Biochemist: The target is an XRE family transcriptional regulator from Paenibacillus mucilaginosus, possibly just one domain of it, and the binder is a nanobody.

Target sequence: MVGVKKAVIKKEVLLSEMKRKKVLSMKELASNTGISQSTLSLIMNGKRSPGSKVIGSMIAYFECSFERLFFYDTPLTKVNNK

Starting nanobody: EVQLVESGGGVVQPGGSLRLSCAASGSIFSDNFMAWYRQAPGKQRELVALIRSGGNAFSADSVKGRFTISRVNAKDTVYLQMNSLRPEDTALYYCYMFQGRGGVVSVYWGQGTLVTVSS

Predicted complex (target, then binder):
């Protein structure tokens, strides 16, 4: 079965982590993580799924787990794979 | 699917060194990252270090300057060189891999390797 699992950012958790790090804007987050503002905007608006570069940069910046900031949108593959 | 097998844990005196290895096998995509996390008794799992397939590496502030993550892509293996070890580094160390292709993402965890730092 071809699994379609997409990472989705937990917006409220991201905002909380930004507050903890005293990051006050998406422009500042973009600067601090090396992620372009346009990419961040598309991810926040649900128009783009974050890939490994974005996820790795955020996990590194916030020093957290994938599960802290992200979840899988399509869990069907997880059910089949246990 | 990807399987991760950690090795290299053990007991070491403060100030000592250890090198952890994690071999990945299975369906590995070219765009991925691998990481080491650790969990001490009674504490939450925390990121130690992360390295992308292109070689860009990051280390947590608590280990910066003492731990170095590296990888050999031809072997699909990541390493954690741990120097100047302290008792607070005692933890179960987990290998972690994230990979994605075409919007499909997968996360994998190893079973962990124990590092104990005590005299």
């Amino acid at each position: 079965m071809v699994g379609v699992k997409k990472a989705v950012i937990k917006k409220e958790v991201l905002l909380s982590e930004m507050k903890r790090k005293k990051v006050l804007s998406m422009k500042e987050l973009a600067s601090n993580t090396g992620i372009s503002q346009s990419t961040l905007s598309l991810i926040m608006n649900g128009k783009r799924s974050p890939g490994s570069k974005v996820i790795g940069s955020m996990i590194a910046y916030f020093e957290c787990s994938f599960e802290r900031l992200f979840f899988y949108d399509t869990p069907l593959t997880k059910v089949n794979n246990k | 699917e990807v399987q991760l097998v950690e090795s290299g844990g053990g007991v070491v005196q403060p100030g000592g060194s250890l090198r952890l290895s994690c071999a990945a096998s299975g369906s590995i995509f070219s765009d991925n990252f691998m990481a080491w996390y650790r969990q001490a008794p009674g504490k939450q799992r925390e990121l130690v270090a992360l390295i992308r397939s292109g070689g860009n590496a990051f280390s947590a502030d608590s280990v910066k300057g003492r731990f170095t993550i590296s990888r050999v892509n031809a072997k699909d293996t990541v390493y954690l060189q741990m120097n100047s070890l302290r008792p607070e580094d005692t933890a179960l160390y987990y290998c972690y891999m994230f990979q994605g292709r075409g919007g499909v993402v997968s996360v994998y965890w190893g079973q962990g390797t124990l590092v104990t730092v005590s005299s």

Which site are we looking at?

Structural biologist: A helical surface running from about target Ser52 to Phe66, together with the strands carrying target Lys5 and Tyr72. Numbering is sequential along each chain, with no antibody scheme. Every structure and binding effect we discuss is a computed prediction, not an experimental finding.

Biochemist: Call the best binder so far the parent sequence. Is predicted binding enhanced by F98N, in CDR3?

Structural biologist: No, it is predicted to diminish. A large aromatic ring gives way to a small polar amide, which may remove useful nonpolar surface. Neither version has a reliable placement on the target, so contacts cannot confirm that.

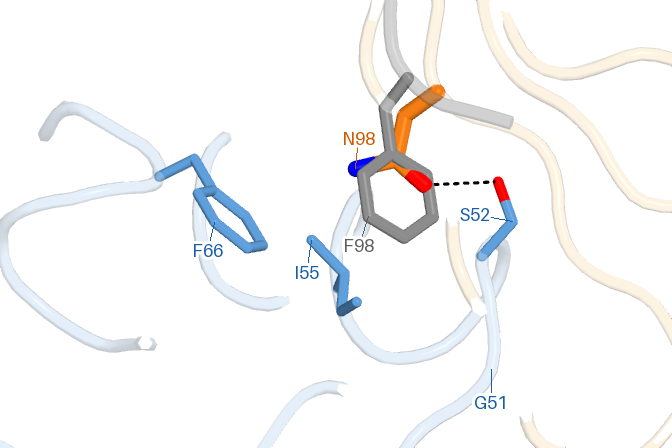
F98N near target Ser52, Ile55 and Phe66, with the old side chain gray, the new one orange and target residues blue. In every panel, a dashed line is a polar contact in that particular model; a bond that most other predictions lack is treated as absent in the text.

Biochemist: How does F58W/Y96H/G103N compare with the parent sequence?

Structural biologist: It probably matches it. The mutant enlarges a CDR2 ring and, in CDR3, exchanges tyrosine for histidine and glycine for asparagine. Its placement remains uncertain, and the starting sequence stays.

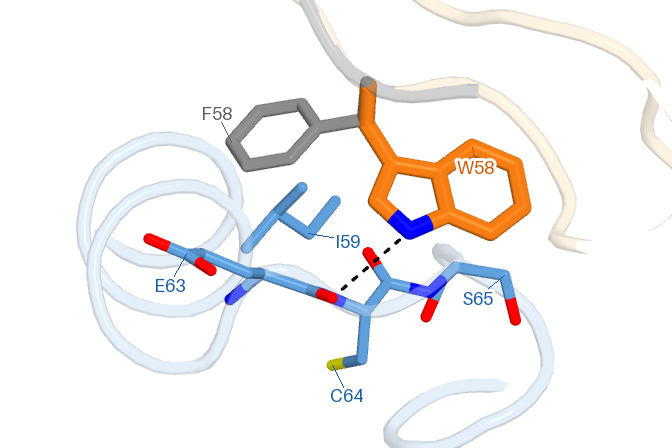
F58W near target Ile59, Glu63 and Cys64, with the old binder laid onto the new pose.

Biochemist: Would you expect F33R, in CDR1, to loosen the hold?

Structural biologist: Yes, the predicted hold loosens. Arginine puts a flexible, positively charged chain where a hydrophobic ring was. The position may prefer the ring, though there is no dependable complex to show why.

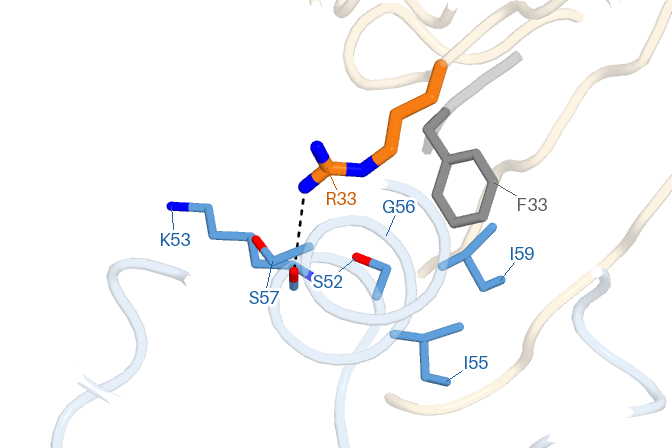
F33R near target Ser52, Ile55, Gly56 and Ile59.

Biochemist: Rank V107M against the parent sequence: which should bind more strongly?

Structural biologist: Neither; they look equivalent in the prediction. This mutant does settle into a credible pose, with CDR3 Met107 lying against target Phe66 and Tyr72 and its backbone hydrogen-bonding to that tyrosine. Those contacts bring no clear advantage, so the mutation is not kept.

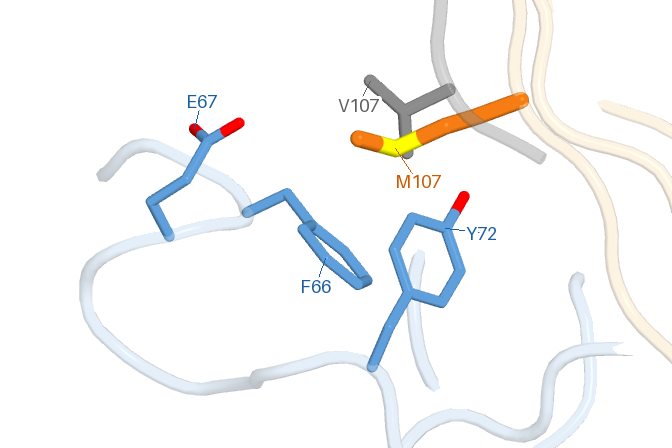
V107M near target Phe66, Glu67 and Tyr72.

Biochemist: Is L50K/G103A/V107I expected to bind more tightly or more loosely?

Structural biologist: More loosely, by prediction. It puts a charge in place of a CDR2 leucine and adds a little bulk at two CDR3 positions. Without a trustworthy pose before or after, I cannot single out a cause.

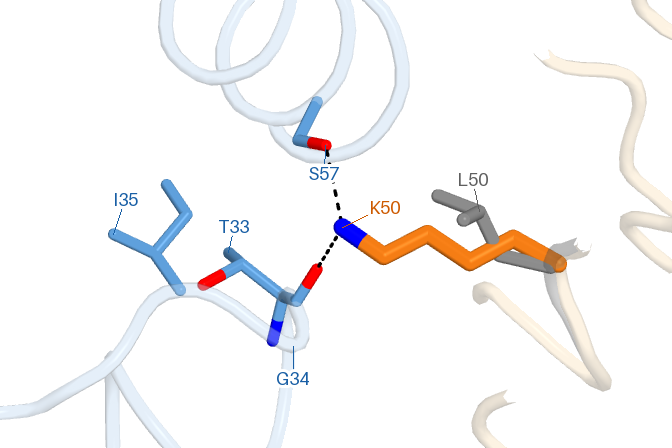
L50K near target Thr33, Gly34, Ile35 and Ser57, with the old binder laid onto the new pose.

Biochemist: Is predicted binding preserved in L50V/V104Y?

Structural biologist: No, it is predicted to fall. The CDR2 side chain shortens while CDR3 gains a bulky ring. The binder's position is again unresolved, and either mutation could be responsible.

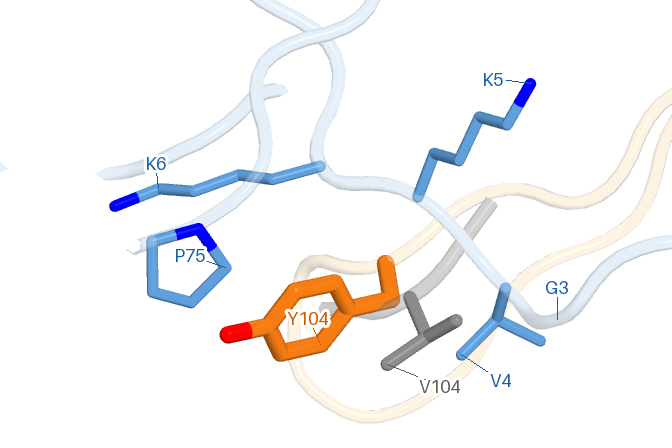
V104Y near target Val4, Lys5 and Lys6.

Biochemist: Does G54D/V107T enhance modelled binding?

Structural biologist: Yes, modelled binding is enhanced, and this becomes the parent sequence. The binder now has a defined pose, yet Asp54 in CDR2 makes no consistent contact and Thr107 in CDR3 only grazes target Tyr72. An added negative charge might suit this lysine-rich target, but the contacts do not explain the gain or separate the two mutations.

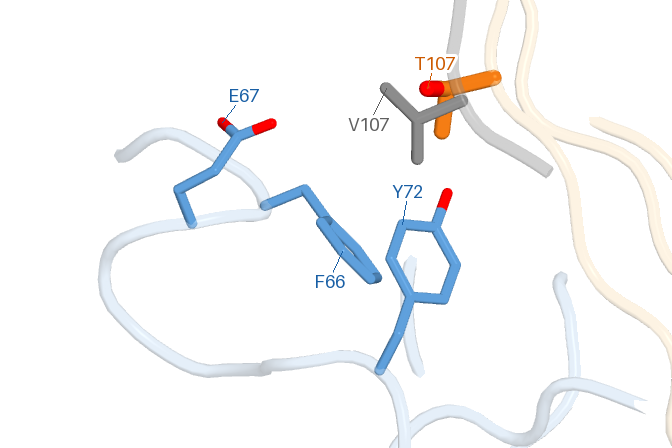
V107T near target Phe66, Glu67 and Tyr72.

Biochemist: Evaluate D31L/F98P against that parent sequence.

Structural biologist: It probably underperforms by a wide margin. In the parent sequence, CDR1 Asp31 hydrogen-bonds to target Ser52, while binder Phe98 rests against target Ser52, Ile55 and Phe66. The mutant has no reliable pose. Leucine cannot make that side-chain bond, and proline removes the aromatic ring while constraining the backbone, so both could contribute.

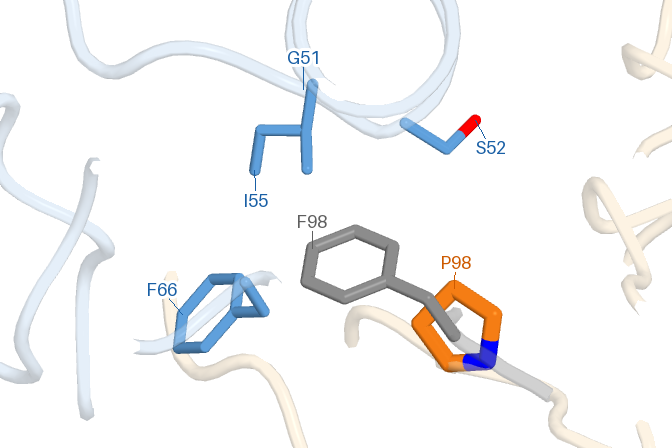
F98P near target Ser52, Ile55 and Phe66, with the mutant laid onto the earlier design's pose.

Biochemist: Would you expect Y96G to loosen the hold?

Structural biologist: No, the predicted hold is about the same. Tyr96, at the base of CDR3, only brushes target Phe66, and glycine makes no lasting contact. The ring seems to contribute little, although the pose also changes, which complicates the comparison. Tyrosine stays.

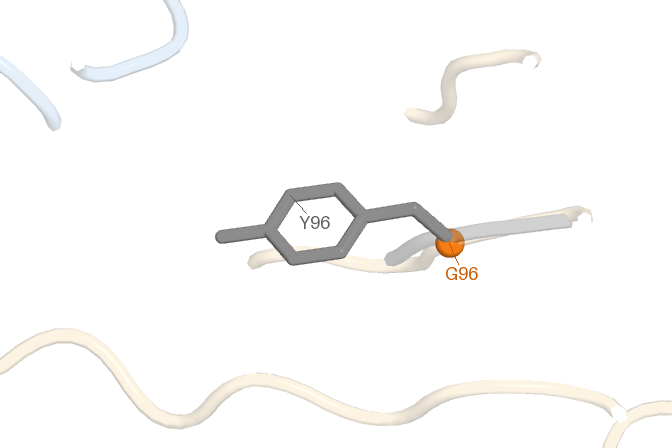
Y96G with the old binder laid onto the new pose and no target residue near enough to draw.

Biochemist: Which ranks higher, V104D or the parent sequence?

Structural biologist: The mutant appears stronger in the prediction and is carried forward. Valine and aspartate at this CDR3 position both sit against target Val4, but binder Thr107 gains a hydrogen bond to target Tyr72. The benefit may therefore come from how the loop settles, perhaps helped by an acid near the target's lysines.

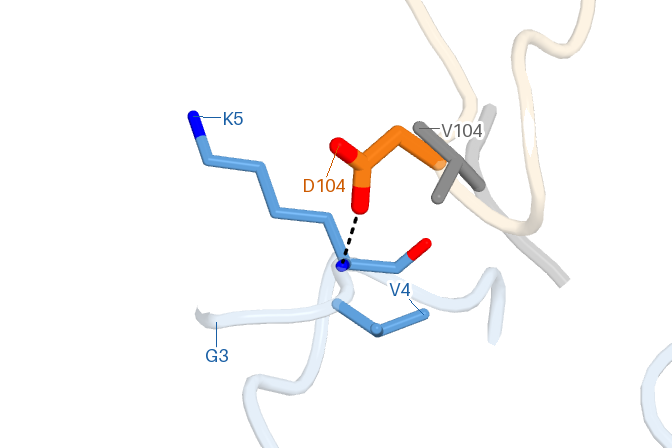
V104D near target Gly3, Val4 and Lys5.

Biochemist: Tell me whether F33I should bind more tightly or more loosely.

Structural biologist: Far more loosely, the prediction says. Binder Phe33 covers target Ser52, Ile55 and Gly56, and with isoleucine the pose becomes uncertain. Hydrophobicity alone is apparently insufficient. A glycine leaves a shallow patch on a helix, which a flat ring may cover better than a branched chain.

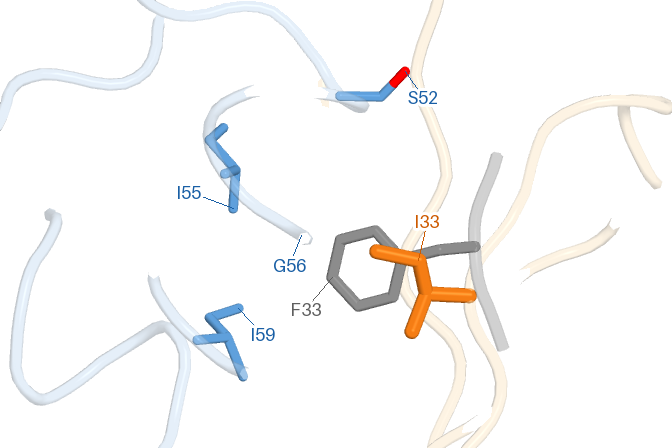
F33I near target Ser52, Ile55, Gly56 and Ile59.

Biochemist: Is computed binding preserved with R52N, in CDR2?

Structural biologist: Preserved and improved, as computed, so R52N is kept. Binder Arg52 hydrogen-bonds to target Ser57 but also presses against target Lys53, bringing two positive charges together. Asn52 has no steady partner, so relief of that repulsion is a plausible reason. Elsewhere, binder Asp104 gains a backbone-to-backbone hydrogen bond with target Lys5, while binder Asp31 loses its bond to target Ser52.

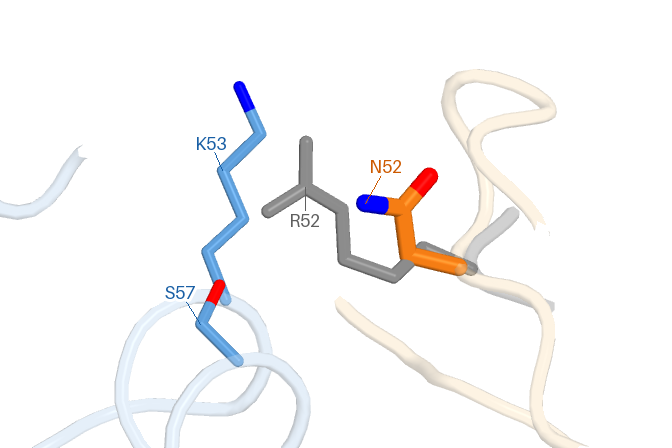
R52N near target Lys53 and Ser57.

Biochemist: Is predicted binding enhanced by F33E/F58Y/G102A?

Structural biologist: No, it is predicted to drop sharply, leaving no convincing pose. Beforehand, binder Phe33 lies on the target helix, binder Phe58 meets target Ala60 and Glu63, and binder Gly102 skims target Lys5, Lys6 and Ser49. Given the earlier single mutations at binder position 33, I suspect the charged glutamate, but this mutant does not isolate it.

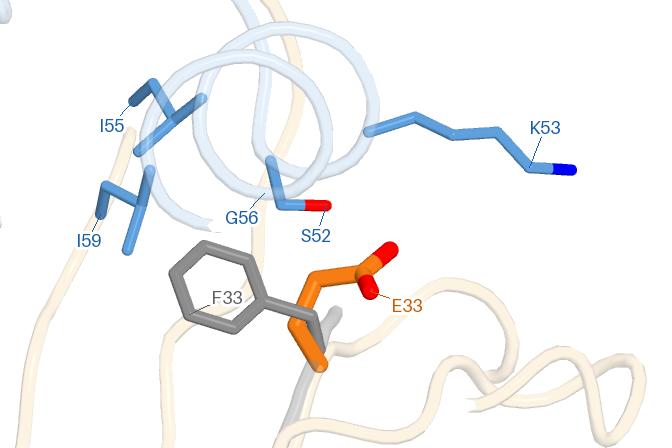
F33E near target Ser52, Lys53, Ile55 and Gly56.

Biochemist: How do you assess N32G/L50F/F98Y?

Structural biologist: It probably falls far short of the parent sequence, and cannot be placed reliably. All three original residues touch the target helix: binder Asn32 bonds through its backbone to target Ser52, binder Leu50 fits against target Gly56 and Ile59, and binder Phe98 against target Ser52 and Ile55, as well as Phe66. Glycine may slacken CDR1, while the larger Phe50 or the hydroxyl of Tyr98 may crowd a close fit.

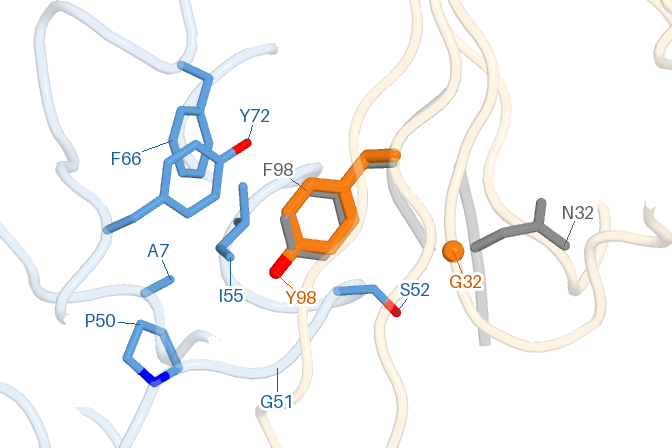
F98Y and N32G near target Ser52, Ile55, Phe66 and Tyr72.

Biochemist: Would D31T/F33L be expected to loosen the hold?

Structural biologist: Yes, the modelled hold loosens greatly, and the pose is no longer clear. Binder Asp31 now makes only glancing contact with target Ser52, whereas binder Phe33 still covers target Ser52, Ile55 and Gly56. Losing the ring is the likelier cause, as with isoleucine, though threonine may contribute.

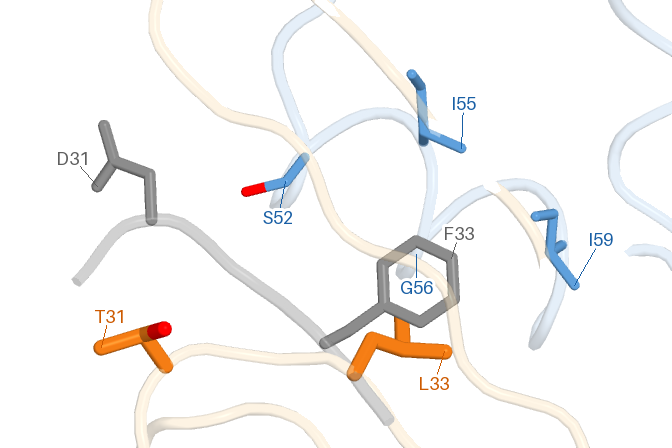
F33L and D31T near target Ser52, Ile55, Gly56 and Ile59.

Biochemist: Rank N52D/D54E/V105R against the parent sequence.

Structural biologist: The parent sequence is predicted to bind much more strongly. There, binder Asn52 has no regular contact, but binder Asp54 now forms a salt bridge with target Lys53. Binder Val105 pairs its backbone with target Lys5 and nestles against target Lys6 and Tyr72. The mutant's placement is uncertain. Arginine beside those lysines could be repelled, and the longer glutamate could misalign the salt bridge, but the three effects cannot be separated.

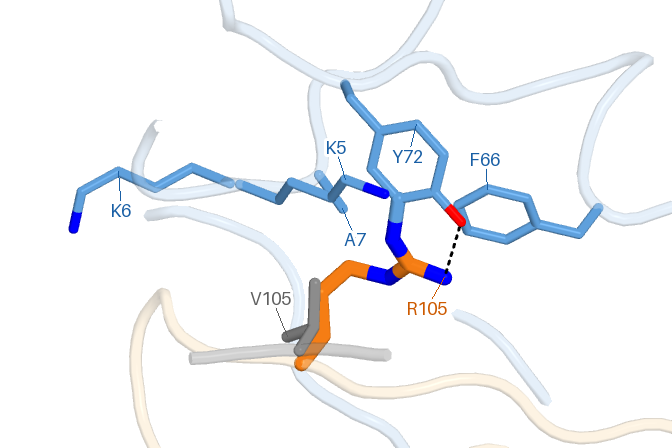
V105R near target Lys5, Lys6 and Tyr72.

Biochemist: Should F58Y/G103D/S106N bind more tightly or more loosely?

Structural biologist: More tightly, by prediction, and it becomes the parent sequence. Binder Tyr58 keeps the ring's contacts with target Ala60 and Glu63, adding hydrogen bonds to the alanine's backbone and to the glutamate. Binder Asp103 retains glycine's backbone pairing with target Lys5 and also leans on target Val4. Binder Asn106 hydrogen-bonds to target Lys5, where serine only brushed target Tyr72. Each gains something, so none takes sole credit.

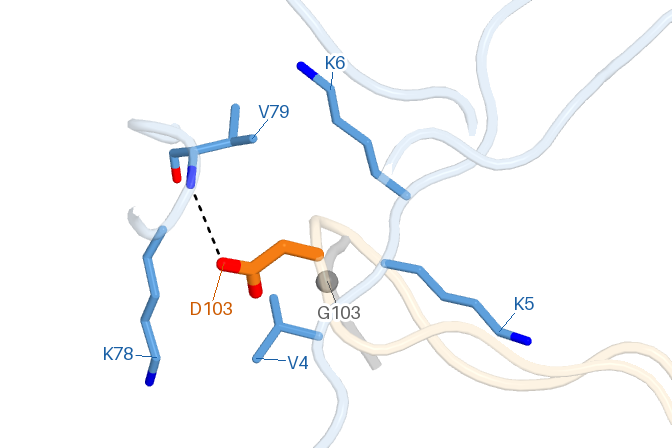
G103D near target Val4, Lys5 and Lys6.

Biochemist: Is predicted binding preserved in D104G?

Structural biologist: No, it is predicted to be reduced, so aspartate stays. Binder Asp104 pairs its backbone with target Lys5, whereas glycine scarcely reaches target Lys5 and Tyr72. Binder Asp103 and Val105 also lose their backbone bonds to that lysine, and Asp103 leaves target Val4, although binder Asp31 regains its bond to target Ser52. Glycine's flexibility may let this stretch of CDR3 slip out of alignment.

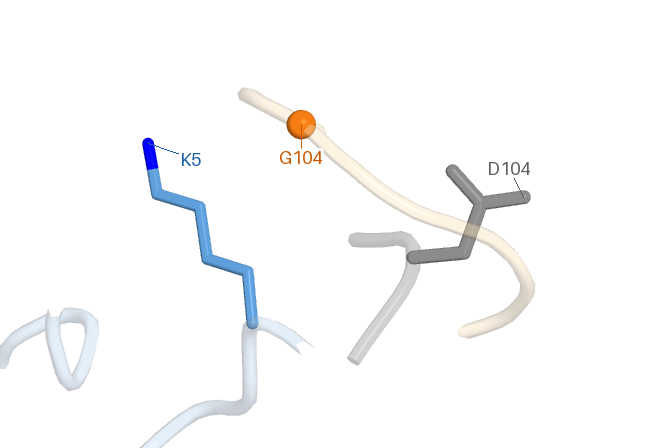
D104G near target Lys5, with the old binder laid onto the new pose.

Biochemist: Which design is best overall?

Structural biologist: The one carrying R52N/G54D/F58Y/G103D/V104D/S106N/V107T. It is predicted to bind far better than the starting nanobody, with a confidently modelled interface.

Final sequence: EVQLVESGGGVVQPGGSLRLSCAASGSIFSDNFMAWYRQAPGKQRELVALINSDGNAYSADSVKGRFTISRVNAKDTVYLQMNSLRPEDTALYYCYMFQGRGDDVNTYWGQGTLVTVSS

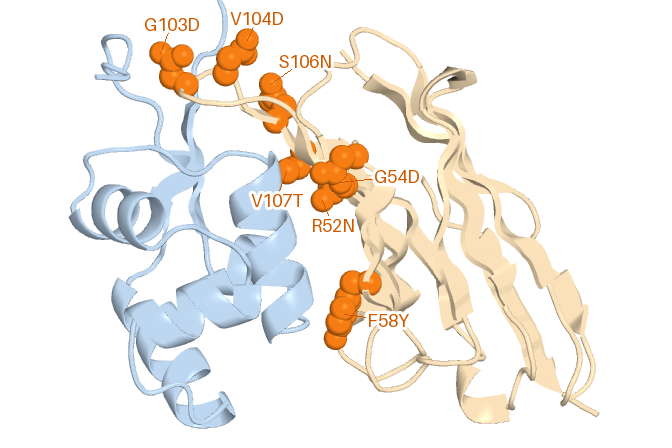
The whole final complex, with the target pale blue, the binder pale orange and side chains that differ from the start as orange spheres.

Biochemist: What does this target want from a binder?

Structural biologist: The predictions favor a nonpolar core, with binder Phe33, Leu50 and Phe98 covering target Ile55, Gly56, Ile59 and Phe66. Single mutations support phenylalanine at 33 and, less extensively, at 98; the case for leucine at 50 rests on its contacts and on combined mutants. Beside that core, they favor binder Tyr58 hydrogen-bonding to target Ala60 and Glu63, with framework Tyr37 and Leu47 also touching the target's Glu63 to Ser65 loop. Near target Lys53, the preferred binder has a neutral Asn52 and an acidic Asp54.

They also favor a CDR3 whose Asp103, Asp104 and Val105 pair through their backbones with target Lys5, followed by small polar residues, Asn106 and Thr107, bonding to target Lys5 and Tyr72 respectively. They argue against replacing either core phenylalanine, putting glycine at binder position 104, or, more tentatively, bringing positive charge up to the target's lysines.